Minibinder variants against Enterococcus faecalis dephospho-CoA kinase

This site on Enterococcus faecalis dephospho-CoA kinase mixes hydrophobic side chains with arginines and carboxylates. Our 81-residue helical minibinder has to cover the greasy patches while leaving the neighboring charges either paired or solvated. Every structure and binding outcome here is computed, and none has been measured.

Target sequence: MTKVLGITGGIATGKSTVVALFKKAGYPIVDGDIIAREIVAKGQPALAAIVETFGPEIVLTTGELDRKKLGQLIFASPQKRELLNETLKPFLRKEILRQIEEAKKKAALVIVDIPLLYEAHYEAIMDQVAVVYVPEKIQKERLMARNQLTEEEAQQRIASQWPIEMKKERADIVFDNQGTREETEQQVKKWLEEQIGKK

Starting binder sequence: SMKSLKELKKDFVDFINSRTADDLDTEQGGEKVLNELMKIYMQAYELKKAKPEMKEEIEEFMEKVMDASLMYYMILNILHN

Predicted structure:
Amino acid sequence: MTKVLGITGGIATGKSTVVALFKKAGYPIVDGDIIAREIVAKGQPALAAIVETFGPEIVLTTGELDRKKLGQLIFASPQKRELLNETLKPFLRKEILRQIEEAKKKAALVIVDIPLLYEAHYEAIMDQVAVVYVPEKIQKERLMARNQLTEEEAQQRIASQWPIEMKKERADIVFDNQGTREETEQQVKKWLEEQIGKK
Amino acid sequence: SMKSLKELKKDFVDFINSRTADDLDTEQGGEKVLNELMKIYMQAYELKKAKPEMKEEIEEFMEKVMDASLMYYMILNILHN
């Protein structure tokens, strides 16, 4: 029976490090951000739906989406932004579910990387959800160093998103990323041994 | 002090209606939009905890703010790759 593991985190928690460990171990990754970009590629049904909604001028002579033209149409119109969103939303959800089902045919474990997993209510279609966790203090320290922010700027940015502690409370699994990469890797390996039976 | 639901709704409407082309032209502008919407969302979440009698109304508002955040997230992904 294939397990579907959702992975989430917060600003500067190192979610990408954990996702990379699962990828290196050979497990398929369903990436919500990549899918969002792929569904509007040339020849895709979502592109056809956008053309029907906004007209053929949003397509380049190559048949690809003219992103600049689409941006121009929607940037000053809340109504057109909402129309684009409503047009695309069902295609995004359908493709995420399709890729999960295809990946389940090939592996004992499927990793689903959706940055806004809880916010978009995707947790309901996962078997388990893992949070890549560091305490908020560590998020702040890493943001200050990485983005060259003052403490106040980093705190404001952290405070403007779901608190990492709130995600930790809801998650089934916590991958603690406070320590070394090796310490994080051992947590992933231990989880794999316990849940997937890898020896 | 903690903003009322009426004040948060006004903040949301004012924010959405004041968006400019710069918001969509760069990843940095787009990131600012997402951060501000999440700030409003989390203020509503804290208000819900403080005012449990208003839970349904506050959650309805929170969903509208999150829908806008998800919309911008998707649009920015499409426009910038």

Each mutant alters the best binder so far, which we call the parent sequence.

1. Applied to the parent sequence, p.Tyr72Gln is predicted to disfavor binding. The tyrosine lies against target Arg81 and hydrogen-bonds to it. Glutamine may be a poor substitute for the ring, but the mutant cannot be placed reliably enough to tell.

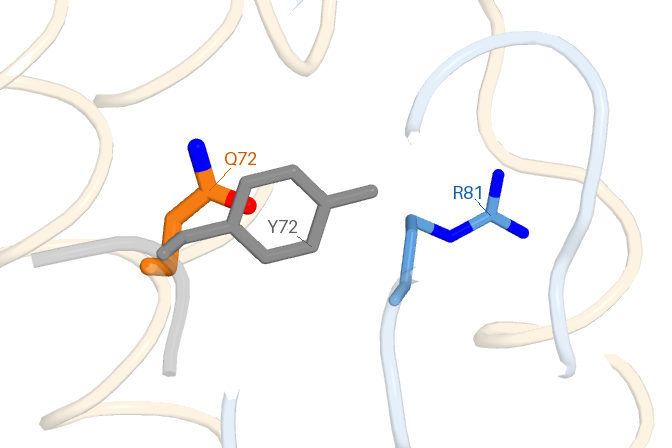
The p.Tyr72Gln site, with the old side chain gray, the new one orange and target Arg81 blue. In every panel, a dashed line is a polar contact in that particular model; the text follows the consensus of the predictions, so the two can differ.

2. The double mutant p.Asp67Met + p.Met71Tyr is modelled as a far weaker binder than the parent sequence. Binder Asp67 has no persistent partner, whereas Met71 rests against target Arg81, Glu82 and Asn85. The new binding geometry is uncertain, and neither mutation can be blamed alone.

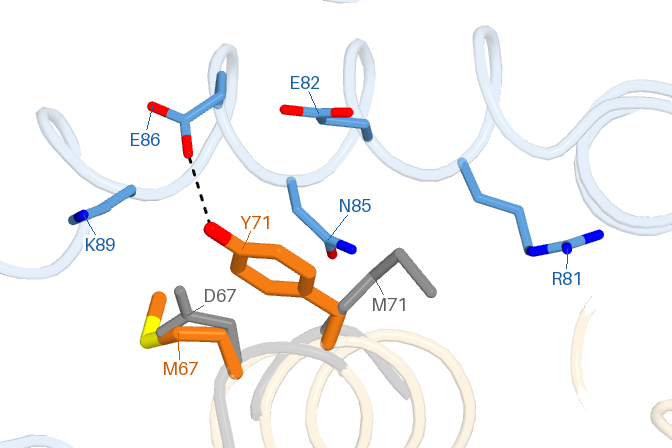
Mutations p.Asp67Met + p.Met71Tyr near target Arg81, Asn85 and Lys89.

3. On this prediction, p.Ile78Thr would make binding little different. Isoleucine contacts target Val40 and Leu88; threonine meets target Arg37 and Arg67 instead, and both residues hydrogen-bond to Arg67. The new contacts may offset the lost hydrophobic ones. We keep isoleucine.

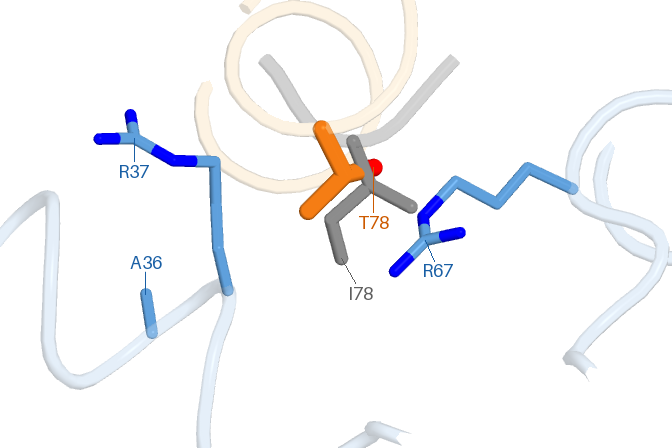
Mutation p.Ile78Thr beside target Ala36, Arg37 and Arg67, with the old binder superimposed on the new pose.

4. Computed affinity following p.Asn35Leu turns out essentially unchanged. Asparagine only grazes target Arg157 and Ser160, while leucine settles against target Gln156. That contact brings no evident net benefit, so asparagine stays.

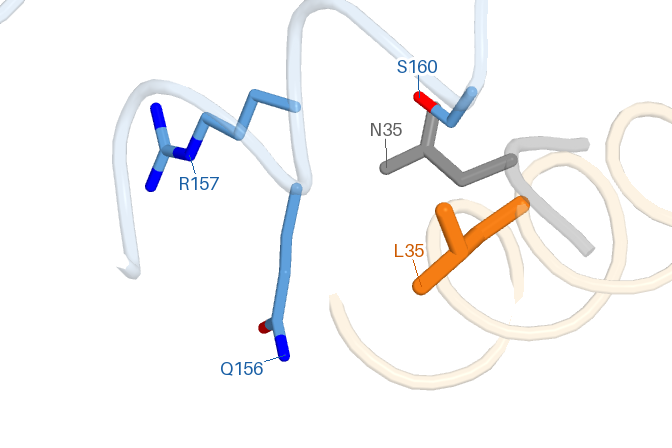
Mutation p.Asn35Leu with target Gln156, Arg157 and Ser160.

5. Relative to the parent sequence, p.Met66Tyr + p.Met71Glu weakens the predicted association. Binder Met66 ordinarily touches target Glu119, and Met71 sits by target Glu82, where another carboxylate could be repelled. This remains conjecture, with two simultaneous mutations and an unreliable pose.

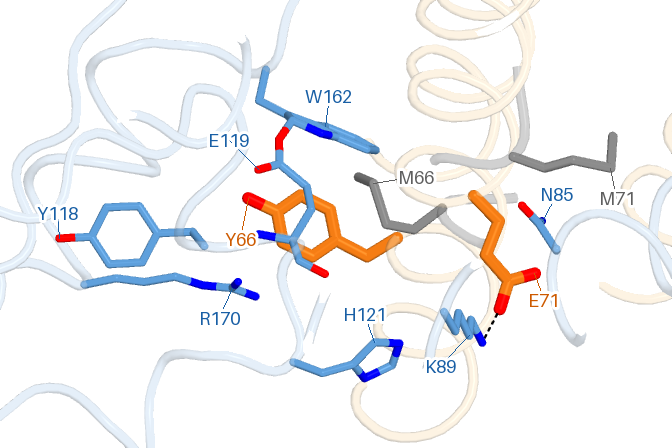
Mutations p.Met66Tyr + p.Met71Glu near target Asn85, Lys89, Glu119 and Trp162.

6. Applied to the parent sequence, p.Asn77Leu favors binding in the model. Asparagine hardly reaches target Asp33, Ala36 and Arg37, whereas leucine fits against Asp33, probably filling space without an amide to desolvate. This mutant becomes the parent sequence.

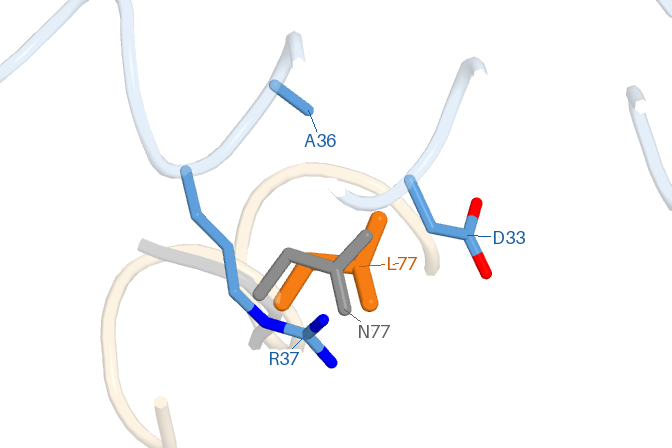
Mutation p.Asn77Leu beside target Asp33, Ala36 and Arg37.

7. The p.Leu77Glu mutant is expected to be a weaker binder. Glutamate gains a salt bridge to target Arg37, but also puts negative charge against target Asp33, where leucine is neutral. Repulsion plausibly outweighs the new ion pair.

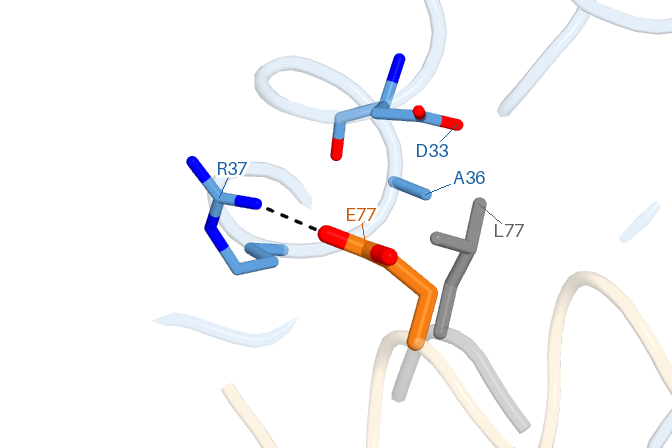
Mutation p.Leu77Glu with target Asp33, Ala36 and Arg37.

8. By this calculation, p.Ile75Tyr would make binding weaker. Tyrosine keeps isoleucine's contacts with target Ile74 and Arg81, adds target Phe75 and Leu84, and hydrogen-bonds to target Asn85. However, binder Ile16, Leu24 and Met38 lose contacts, suggesting that accommodating the ring shifts the wider interface.

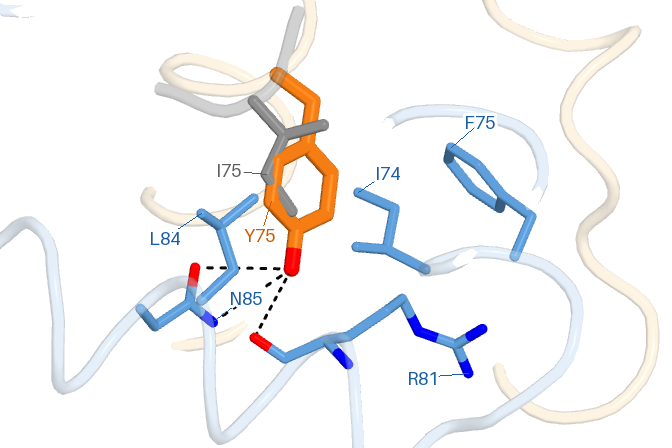
Mutation p.Ile75Tyr among target Ile74, Phe75, Arg81, Leu84 and Asn85.

9. Predicted affinity following p.Leu77Val turns out lower. Valine still touches target Asp33 and adds target Arg37, so the contacts do not readily explain the drop. Its poorer helix propensity may contribute.

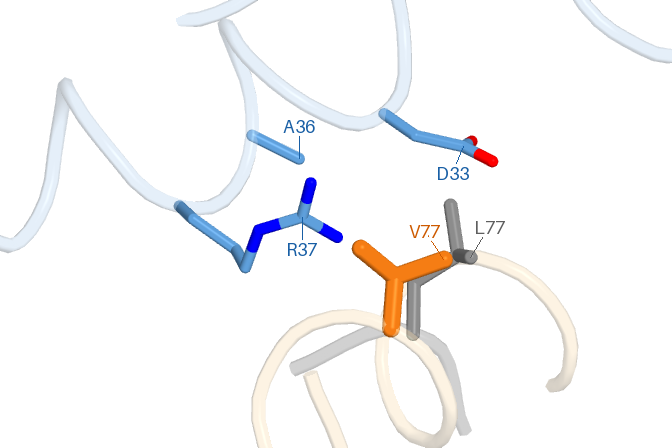
Mutation p.Leu77Val near target Asp33, Ala36 and Arg37.

10. Relative to the parent sequence, p.Glu63Phe greatly weakens the modelled association. Phenylalanine lies against target His121 but cannot reproduce glutamate's hydrogen bond to it. The histidine appears to need a polar partner.

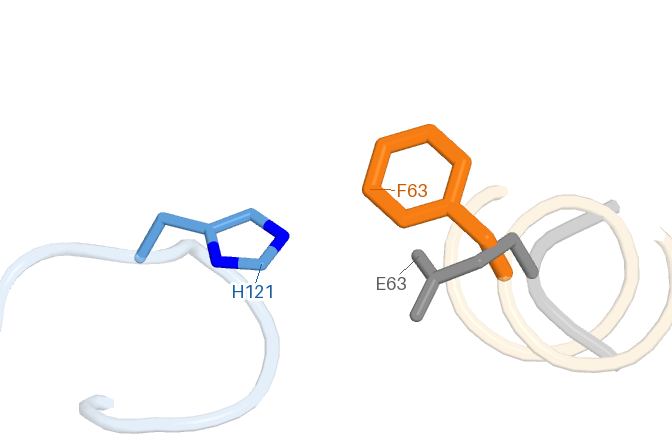
Mutation p.Glu63Phe beside target His121.

11. Applied together, p.Leu70Phe + p.Asn81Gly are predicted to disfavor binding. Phenylalanine keeps target Ala120 but exchanges target Leu116 and Glu119 for Leu92, while glycine gives up asparagine's hydrogen bond to target Arg37. Either loss could matter.

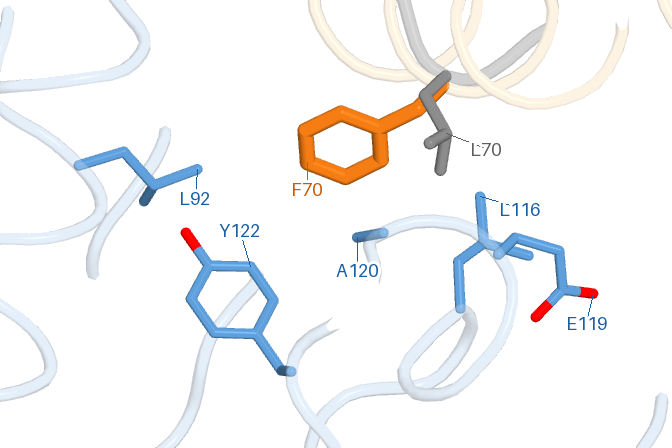
Mutation p.Leu70Phe among target Leu92, Leu116, Glu119 and Ala120.

12. As a variant of the parent sequence, p.Asn35Ala is computed to be a stronger binder. Asparagine in this background contacts target Gln156; alanine touches both Gln156 and Ala159. Since leucine makes little difference in mutant 4, small size probably counts for more than hydrophobicity. Alanine is carried forward alongside Leu77.

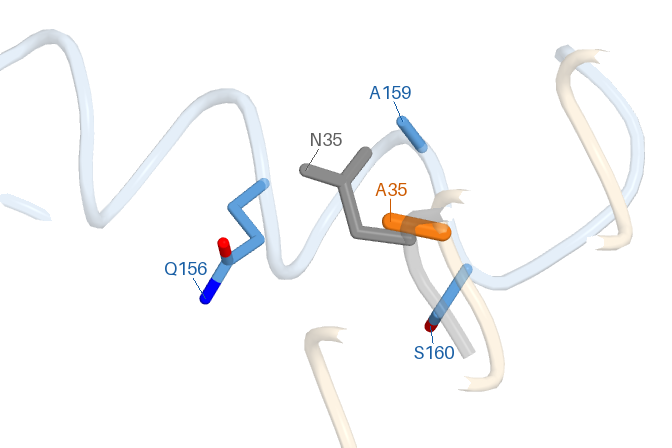
Mutation p.Asn35Ala with target Gln156, Ala159 and Ser160.

13. On this prediction, p.Tyr41Val would make binding much weaker. Tyrosine both leans against target Trp162 and hydrogen-bonds to it, whereas valine makes no lasting target contact. It is apparently too short, though we cannot separate the value of the ring from that of the hydroxyl.

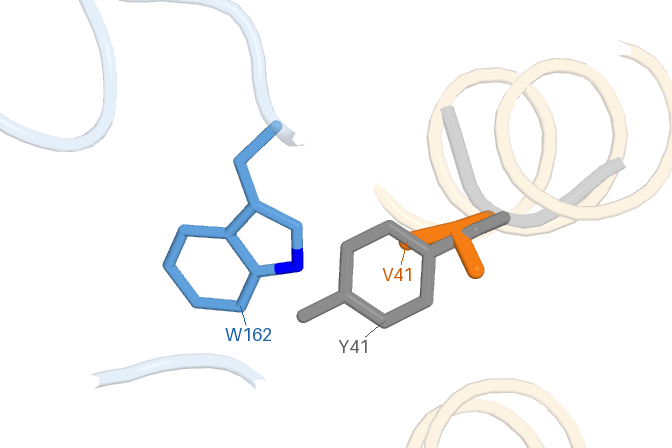
Mutation p.Tyr41Val beside target Trp162.

14. Modelled affinity following p.Leu70Phe + p.Ile78Glu turns out far lower. Phenylalanine again abandons target Leu116 and Glu119, and glutamate loses isoleucine's contact with target Val40 while forming a salt bridge to target Arg67. That bridge seems insufficient compensation, but neither mutation is tested alone.

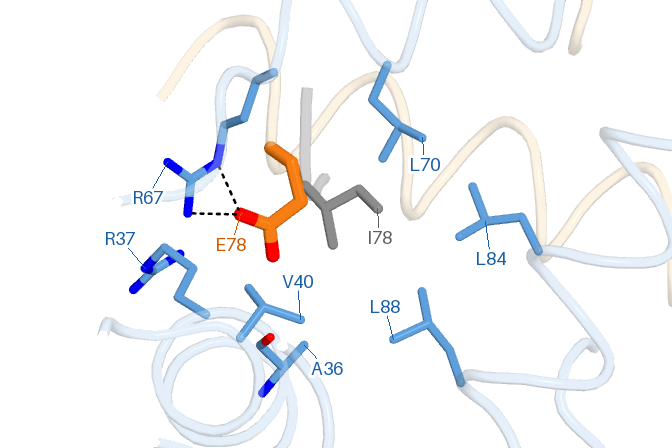
Mutation p.Ile78Glu among target Arg37, Val40, Arg67 and Leu88.

15. Relative to the parent sequence, p.Leu70Asn scarcely alters the predicted association. Asparagine loses target Leu116, retains target Ala120 and hydrogen-bonds to the backbone of target Glu119, apparently an even exchange. Leucine stays.

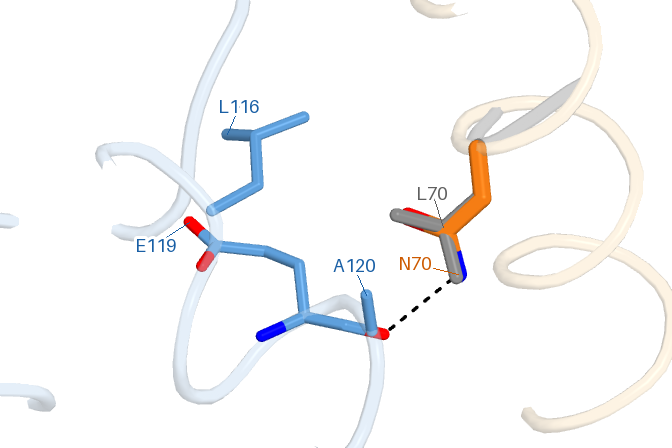
Mutation p.Leu70Asn near target Leu116, Glu119 and Ala120.

16. Applied to the parent sequence, p.Glu31Tyr + p.Leu79Phe strongly favors binding in the model. Tyrosine gives up glutamate's salt bridge to target Arg157 but stays against it, possibly through a cation–π interaction. Phenylalanine keeps target Arg67 and Gly71 and trades target Leu70 for the aromatic Phe75. Binder Gln28 also gains hydrogen bonds to target Gln156 and the Glu153 backbone. The credit cannot be divided, and both mutations are kept.

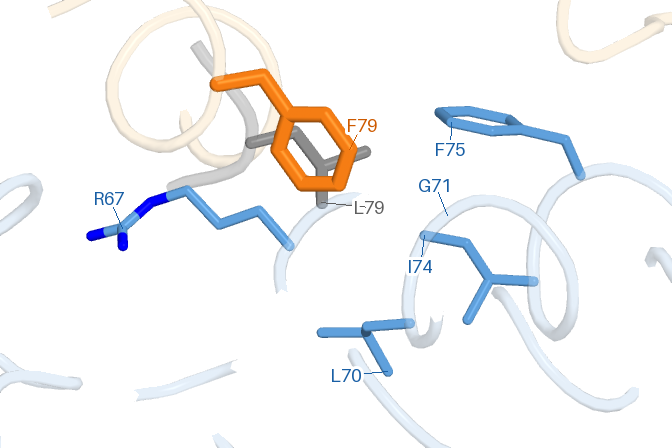
Mutation p.Leu79Phe among target Arg67, Leu70, Gly71 and Phe75.

The best design overall carries p.Glu31Tyr + p.Asn35Ala + p.Asn77Leu + p.Leu79Phe. It has a confidently modelled interface and is predicted to bind far better than the start.

Final binder sequence: SMKSLKELKKDFVDFINSRTADDLDTEQGGYKVLAELMKIYMQAYELKKAKPEMKEEIEEFMEKVMDASLMYYMILLIFHN

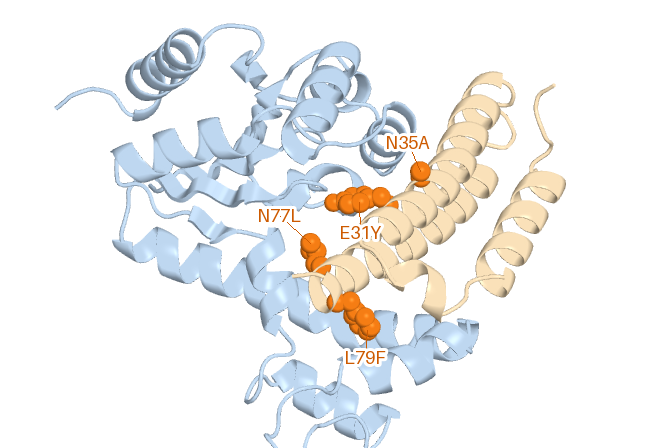
The final complex, with the target pale blue, the binder pale orange and side chains differing from the start as orange spheres.

The predictions favor an interface carried mainly by the binder's third and fourth helices. On the third, they prefer Tyr41 against target Trp162 and a small alanine at position 35 beside target Ala159. On the fourth, they prefer a hydrogen-bonding Glu63 for target His121, aliphatic Ile75 rather than a bulky tyrosine, and neutral Leu77 against target Asp33. Binder Tyr72 is worth retaining, as is Met71 on the less direct evidence of double mutants. Aromatics at binder positions 31 and 79, facing target Arg157 and Phe75, are favored as a pair.

Modest polar side chains are tolerated at binder positions 70 and 78, where asparagine and threonine find hydrogen bonds. The predictions argue against shortening Tyr41 to valine, replacing Glu63 with a nonpolar ring, or putting an acid or valine at position 77. Binder Phe70 and Glu78 are also suspect, though seen only in double mutants. On this surface, an added contact or salt bridge does not by itself raise predicted affinity, so weigh each against the interactions it displaces.